Shaping a nanobody against a VapC45 PIN-like protein

The target is a VapC45 PIN-like domain-containing protein from Gammaproteobacteria. Its site consists mainly of two helical stretches and their adjoining loops, where charged side chains lie among small nonpolar ones and exposed backbone.

Target sequence: MQIFIDENLSRNIALALHHLQTLLPEQHTIQHAIDKFGGYGTPDEIWLKTLIDEGNWVILSKDKFDKNAPEIHAFRAAGIPIFHLDKQWSKHSGWEEAMRLLKWWPDISRLVNSATQPMWYEVLWAHNPKLKGRPLKK

Starting nanobody: QVQLQESGGGLVQPGGSLRLSCAASGSDEEILRMGWYRQAPGKQRELVAAIGYSGGTNYADSVKGRFTISRDNAKNTVYLQMNSLKPEDTAVYYCTAVLATSLEEYWGQGTQVTVSS

Backbone model:
Amino acid sequence: MQIFIDENLSRNIALALHHLQTLLPEQHTIQHAIDKFGGYGTPDEIWLKTLIDEGNWVILSKDKFDKNAPEIHAFRAAGIPIFHLDKQWSKHSGWEEAMRLLKWWPDISRLVNSATQPMWYEVLWAHNPKLKGRPLKK
Amino acid sequence: QVQLQESGGGLVQPGGSLRLSCAASGSDEEILRMGWYRQAPGKQRELVAAIGYSGGTNYADSVKGRFTISRDNAKNTVYLQMNSLKPEDTAVYYCTAVLATSLEEYWGQGTQVTVSS
């Protein structure tokens, strides 16, 4: 699977995850928004349309997206699952984010391997985080 | 108002083939992505396959290697070639479309596919 990481998560964390992914059995590639689009500040309309056209993406993001916005409906129609980092992730240092995300990455990687359906997964900041999946709204 | 019209559903024996078609009409803008969902009785609706304007595809794991999605951009029509059909493929198949500018999503009425001996 191709995993897209939005610009609200550190590029260095995305690069570290990409390299460490080779230690896991799943064949994922991890790409940060800056690397895919050549810079910061790509409008949501542009990157959303690109991912929807390409397909075969999973999104890891801190962005909440409006539940009634066209974006959520478009992701459902495109079959794109979303892994959302809850607001607690922004309350910690980049190093703490990296450590916690690396600890749970084997579980995320396994779930992404089967994530061919448009699901919303909440990635909670917890000592033993639970991945809560729900269908994207019809 | 965009309208999606499915055709090609029906009854087929296991191992058989069907080709679904879906034509979109009434759109003032390009169609960014078209695809197929299915829903069996008592089951959640699931993505089967989808295809972007530029030809990017995705498939559910359960249909990879058996189903092929394609589109004709000039006709705003998407096709699903379903080979090696199994009883588990029995469902109502819904066409979907996402418009390129508005990102509005549209759904067809569905067409029944039944795989039974």
């Amino acid at each position: 699977m191709q995993i897209f990481i939005d610009e609200n998560l550190s590029r260095n964390i995305a690069l570290a995850l990409h390299h460490l992914q080779t230690l896991l059995p799943e064949q994922h590639t991890i790409q940060h928004a800056i690397d895919k689009f050549g810079g910061y500040g790509t409008p949501d309309e542009i990157w959303l349309k690109t991912l929807i056209d390409e397909g075969n993406w999973v999104i890891l993001s801190k962005d909440k997206f409006d539940k009634n916005a066209p974006e959520i409906h478009a992701f459902r129609a495109a079959g794109i699952p979303i892994f959302h980092l809850d607001k607690q992730w922004s309350k910690h240092s980049g190093w703490e984010e990296a450590m916690r995300l690396l600890k749970w990455w084997p579980d995320i990687s396994r779930l992404v391997n089967s994530a061919t359906q448009p699901m919303w997964y909440e990635v909670l900041w917890a000592h033993n985080p639970k991945l809560k999946g729900r269908p994207l709204k019809k | 108002q965009v309208q999606l019209q499915e055709s090609g559903g029906g009854l087929v024996q296991p191992g058989g083939s069907l080709r679904l078609s879906c034509a979109a009409s009434g759109s003032d803008e390009e169609i960014l992505r078209m695809g197929w969902y299915r829903q069996a009785p008592g089951k959640q609706r699931e993505l089967v396959a989808a295809i972007g304007y530029s030809g990017g595809t995705n498939y559910a794991d359960s249909v990879k290697g058996r189903f092929t999605i394609s589109r004709d951009n000039a006709k705003n029509t998407v096709y699903l070639q379903m080979n090696s059909l199994k009883p588990e493929d029995t469902a109502v198949y819904y066409c979907t479309a996402v418009l390129a500018t508005s990102l509005e999503e549209y759904w067809g009425q569905g067409t029944q596919v039944t795989v039974s001996s």

All structures here are generated by a model, and every effect on binding is predicted from those interfaces rather than measured. Numbering runs sequentially along each chain, not by an antibody scheme.

At the start, the binder's CDR1 residues L32 and R33 rest against target I52, while CDR2 hydrogen-bonds to target D53. CDR3 reaches from target K49 to H73, A74, R76 and A77 on the other helix, which the binder's framework Y37 also meets. Each design makes one or more swaps in the incumbent, the best binder so far, and is compared with it.

1. The binder bearing L32->I, G52->M, V98->L and S102->A is predicted to stick to the target far worse than the starting nanobody. Before the swaps, binder L32 lies against target K49, I52 and D53, and binder V98 against target A74. Binder G52 and S102 only graze target D53 and P70, respectively. The variant cannot be placed reliably, so there are no new contacts to read, and no single swap can be blamed.

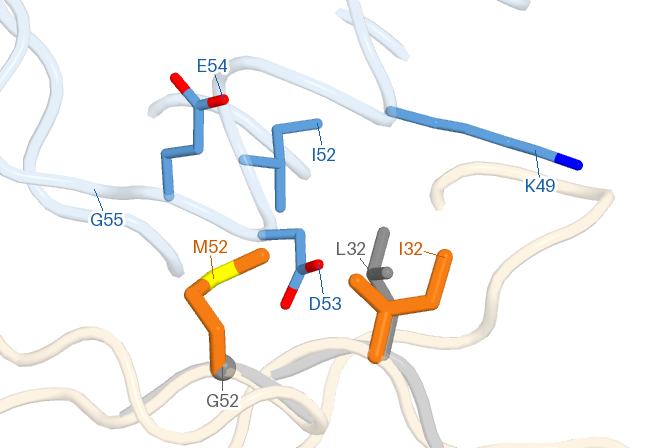
L32->I and G52->M laid onto the incumbent's pose near target K49, I52 and D53, with old side chains gray, new ones orange and target residues blue. Throughout, dashed lines are the polar contacts of just the one model drawn; the description keeps to bonds found in a majority of the models.

2. With G52->L alone, predicted binding comes out far weaker than for the incumbent. This CDR2 glycine hardly meets target D53, yet leucine leaves the model without a trustworthy binding arrangement. Glycine fits tight spaces and permits unusual backbone angles, and either property could explain why both leucine here and methionine in design 1 accompany a large loss.

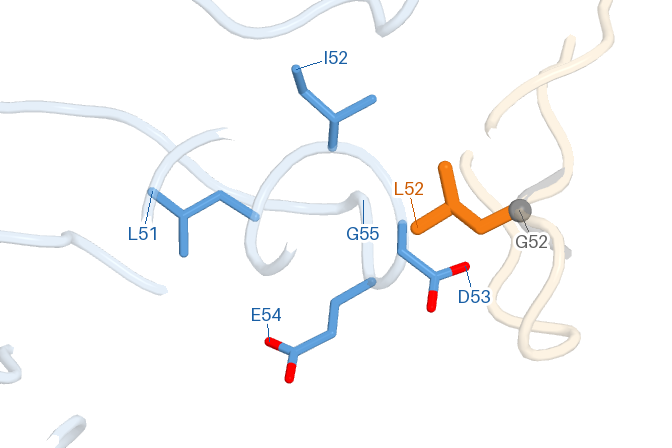
G52->L laid onto the incumbent's pose, beside target I52, D53 and E54.

3. The short version for E105->A: likely better binding, by prediction. This CDR3 glutamate lies against target H73 and A77 and forms a salt bridge with target R76, whereas alanine keeps only the H73 contact. Elsewhere, binder T96 gains a hydrogen bond to the backbone of target A77, binder W107 settles against that alanine, and binder L47 loses its backbone bond to target Q117. An exposed salt bridge often scarcely repays the cost of shedding water, and a smaller residue may let its neighbours sit closer. This design becomes the incumbent.

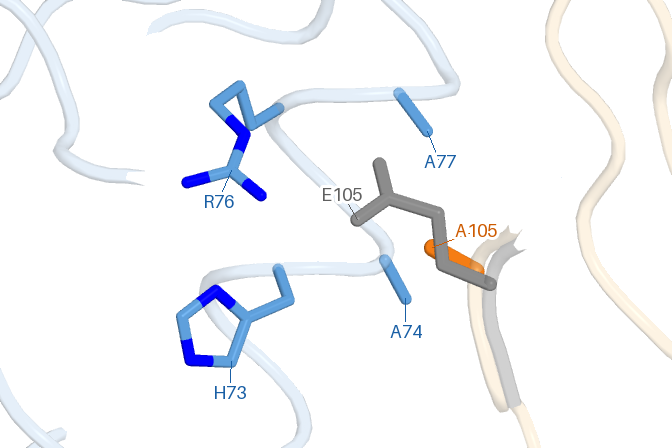
E105->A beside target H73, A74, R76 and A77.

4. The computed affinity conferred by G56->S, A100->F, T101->S and A105->V trails that of the incumbent. Binder S56 adds a hydrogen bond to the backbone of target E54, and binder positions 100 and 101 meet target K49 as before. Binder V105 extends its contact from target H73 to A74 and A77, and binder L103 reaches target E71. However, binder T96 loses its bond to target A77, and binder W107 loses contact with target R76. Valine may be displacing its neighbours, though it is not tested alone.

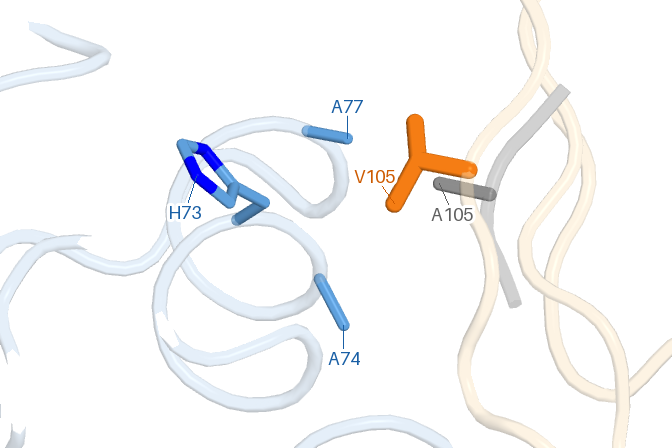
A105->V beside target H73, A74 and A77.

5. Consider N58->Q with S102->T. The predicted call is enhanced binding. In the incumbent, CDR2 residue N58 merely skims target G55, A78 and G79. The longer glutamine lies against target N56 and hydrogen-bonds to its backbone, while the backbone of binder T57 also bonds to that residue. In CDR3, T102 brushes target P70 where serine has no steady contact, and binder T96 gives up its bond to target A77. Glutamine's reach is a plausible cause, but the swaps come together. Both are carried forward.

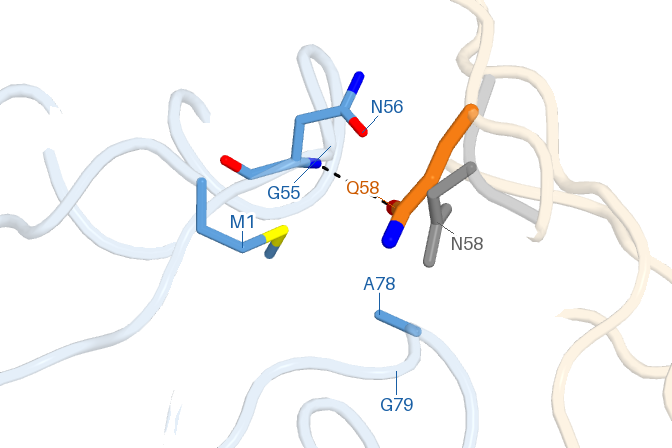
N58->Q beside target G55, N56, A78 and G79.

6. The variant with L32->F, Y53->R, A100->D and L103->I, modelled with the target, is seemingly a far weaker binder. In the incumbent, binder L32 and L103 both lean on target K49, and the backbones of binder Y53 and A100 bond to target D53 and K49, respectively. No dependable placement emerges afterwards. Reshaping both leucines may spoil the fit against the helix, but the new charges could also be responsible.

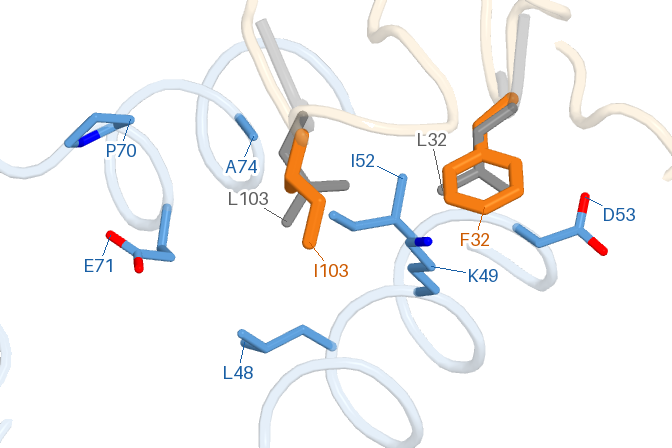
L103->I and L32->F beside target K49, I52, D53 and E71.

7. The binder bearing A100->L is expected to stick about as well as the incumbent, which stays. This CDR3 position hydrogen-bonds to target K49 through its backbone, something leucine does as readily as alanine. Binder R33 loses its bond to the backbone of target D53, at no evident net cost.

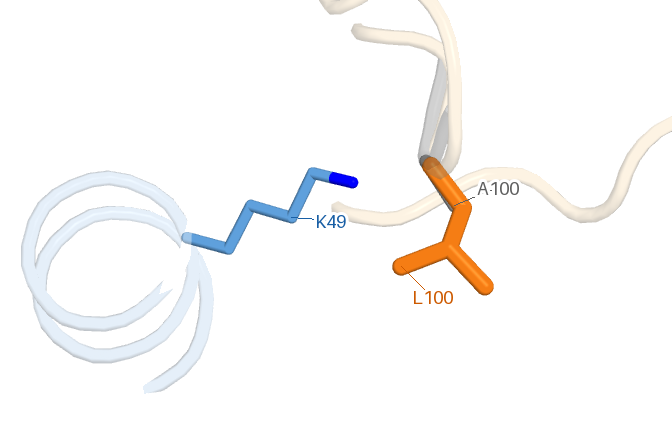
A100->L beside target K49.

8. With Y53->L, computed binding comes out about equal to the incumbent's, and the swap is not kept. This CDR2 residue bonds to target D53 through its own backbone both before and after. The aromatic ring therefore seems to contribute little that leucine cannot.

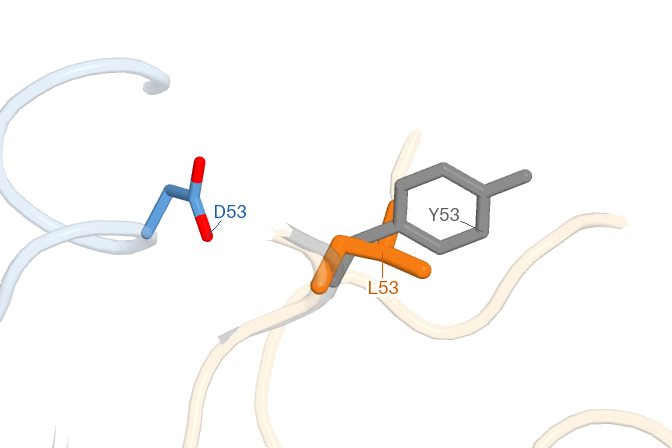
Binder Y53->L beside target D53.

9. The short version for R33->G: the model expects far worse binding. This CDR1 arginine hydrogen-bonds to the backbone of target I52 and D53 and rests against target I52 and A78, so it spans both helices. With glycine, the binder finds no convincing position. The likely reason is the loss of a side chain that combines a long nonpolar stem with a hydrogen-bond-donating tip, though added loop flexibility may contribute.

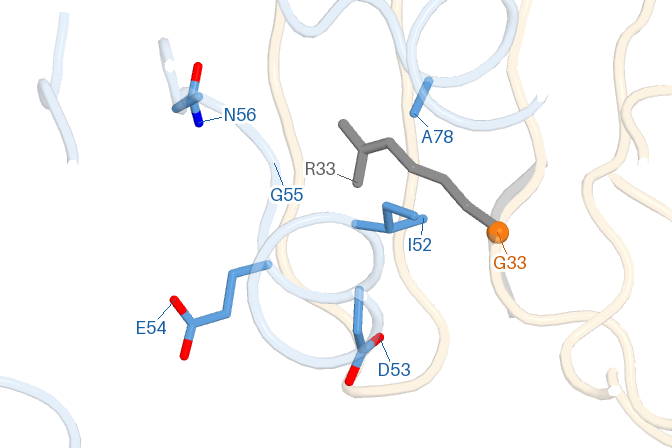
R33->G laid onto the incumbent's pose, beside target I52, D53 and A78.

10. The predicted affinity conferred by A100->V roughly equals that of the incumbent, which is retained. The binder's backbone bond to target K49 persists. Alanine, leucine and valine fare alike, suggesting that this position works mainly through its main chain.

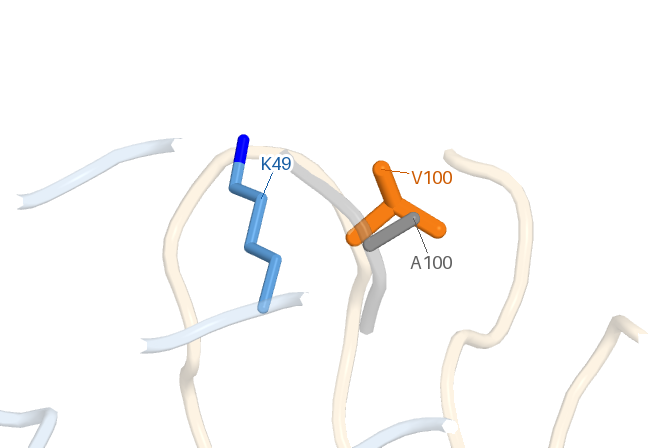
A100->V beside target K49.

11. Consider Y53->Q, G56->I, V98->I and A100->L together. The predicted call is enhanced binding. In CDR3, V98 meets only target A74, whereas I98 nestles among target I52, A74, A77 and A78. In CDR2, I56 lies against target E54, which glycine only grazes. Binder positions 53 and 100 keep their backbone bonds. Binder Y37 gains a bond to the backbone of target A77, binder Q58 a further bond to target N56, and binder L103 a contact with target I52. Meanwhile, binder Y37 leaves target P118 and binder T57 loses its bond to target N56. Fuller coverage of the nonpolar patch between the helices is an attractive explanation, but neither isoleucine is tested alone. All four swaps pass into the new incumbent.

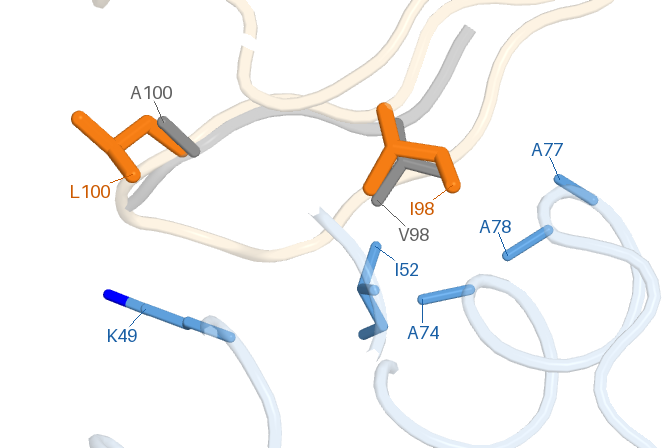
V98->I and A100->L beside target K49, I52, A74, A77 and A78.

12. The variant with R33->N, I56->Y, T96->F and T102->Y appears, in the model, to be a far weaker binder. In the incumbent, binder R33 links target I52 and A78, binder I56 lies on target E54, and binder T96 and T102 lightly touch target A77 and P70, respectively. The variant's placement is too uncertain to interpret. Asparagine is probably too short to replace arginine, consistent with design 9, but the added aromatic rings could also crowd the interface.

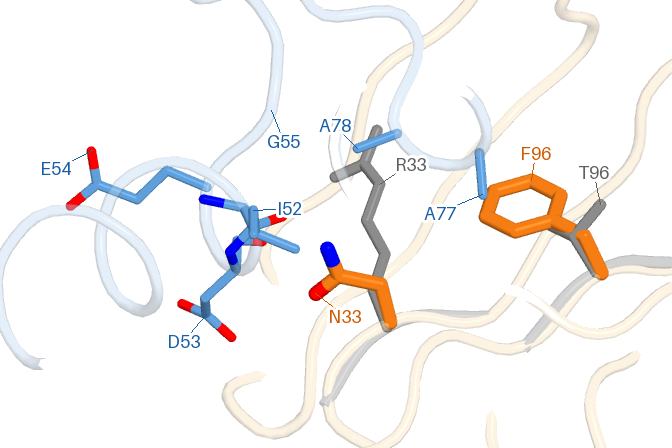
R33->N and T96->F laid onto the incumbent's pose, beside target I52, D53, A77 and A78.

13. The binder bearing Q53->L, I56->S, Q58->N and T101->D is predicted to stick worse than the incumbent. Binder N58 still touches target G55, but trades glutamine's hold on target N56 for a bond to the backbone of target E54. Binder L53, S56 and D101 preserve the earlier contacts with target D53, E54 and K49, respectively, the last still faint. As in design 5, the shorter amide at binder position 58 belongs to the less favored design, although the other swaps may share responsibility.

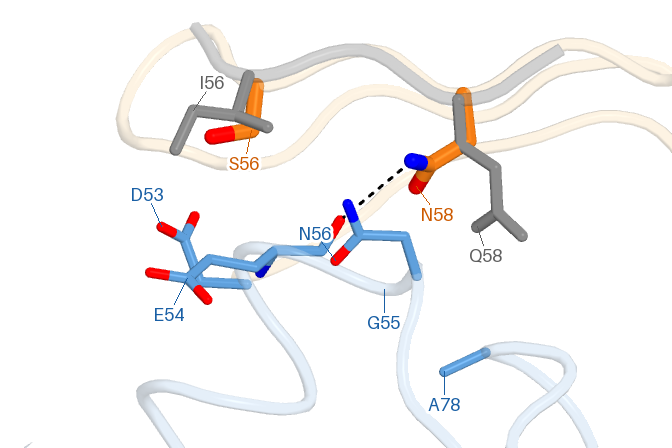
Q58->N and I56->S beside target E54, G55 and N56.

14. With G52->K and T102->R, modelled binding comes out far weaker than for the incumbent. Binder G52 and T102 make only glancing contact with target D53 and P70, respectively, and the variant yields no credible complex. Lysine might seem suited to the acidic target D53 and E54, but charge helps only if the side chain fits. Design 2 suggests that losing the glycine is enough to explain this result.

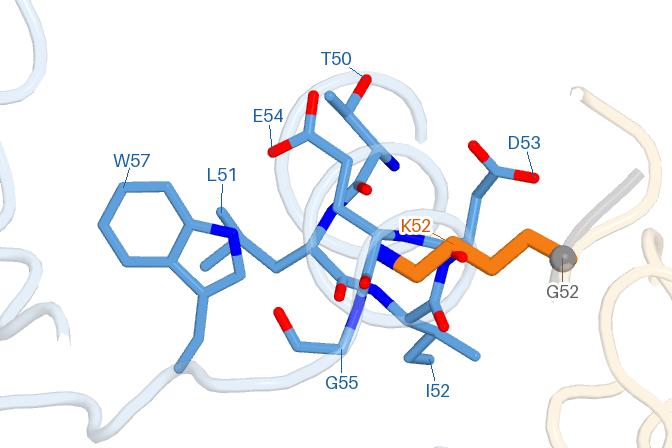
G52->K laid onto the incumbent's pose, beside target I52, D53, E54 and G55.

15. The short version for R33->F, T57->H, I98->L and L100->D: far worse binding is predicted. In the incumbent, binder R33 and I98 both engage target I52 and A78, binder T57 skims target N56, and the backbone of binder L100 bonds to target K49. No reliable geometry shows what replaces these contacts. Phenylalanine cannot donate arginine's hydrogen bond to the backbone of target I52, which makes it a reasonable suspect, though not an isolated cause.

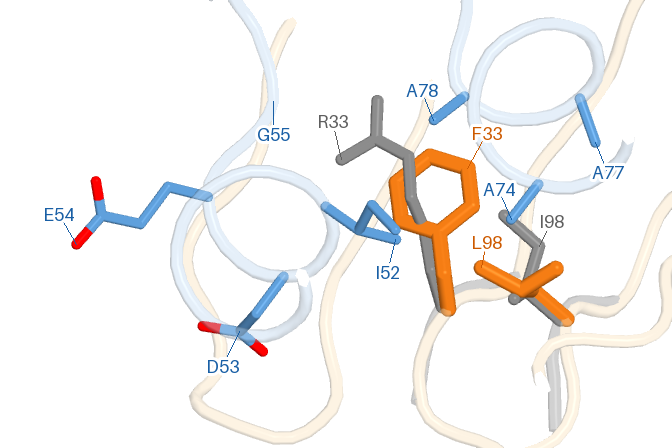
R33->F and I98->L laid onto the incumbent's pose, beside target I52, A74, A77 and A78.

The best overall is design 11, which carries Y53->Q, G56->I, N58->Q, V98->I, A100->L, S102->T and E105->A. It is predicted to bind far better than the starting nanobody, and its interface is modelled with moderate confidence.

Final sequence: QVQLQESGGGLVQPGGSLRLSCAASGSDEEILRMGWYRQAPGKQRELVAAIGQSGITQYADSVKGRFTISRDNAKNTVYLQMNSLKPEDTAVYYCTAILLTTLEAYWGQGTQVTVSS

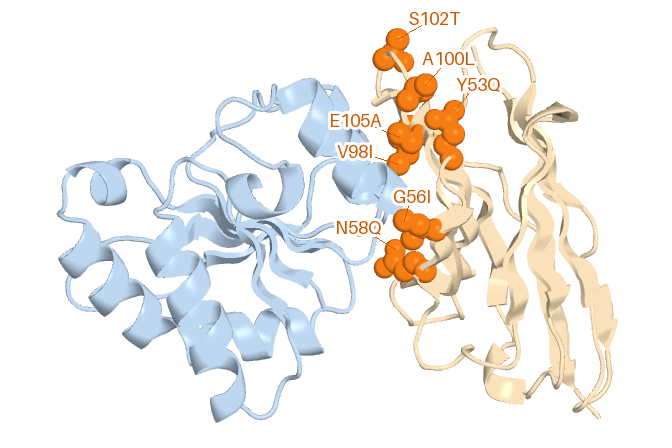
The whole final complex, with the target pale blue, the binder pale orange and the side chains that differ from the start as orange spheres.

The predictions favor a binder that covers the nonpolar patch of target I52, A74, A77 and A78 while hydrogen-bonding around its edge. Binder R33 and I98 span that patch, supported by L32, L103 and the framework aromatics Y37 and W107. In CDR2, binder S54 bonds to target D53, isoleucine at binder position 56 lies along target E54, and glutamine at binder position 58 reaches target N56. The evidence for binder I56, Q58 and I98 comes only from combined swaps. At binder position 105, a small alanine is favored over a salt-bridging glutamate. Binder positions 53 and 100 bond through their backbones and tolerate several uncharged side chains.

The changes to avoid, on these predictions, are a bulky replacement for binder G52 and the loss of binder R33. Leucine at binder position 98 and aspartate at 100 also deserve caution, since both appear only in much poorer designs, though always alongside other swaps.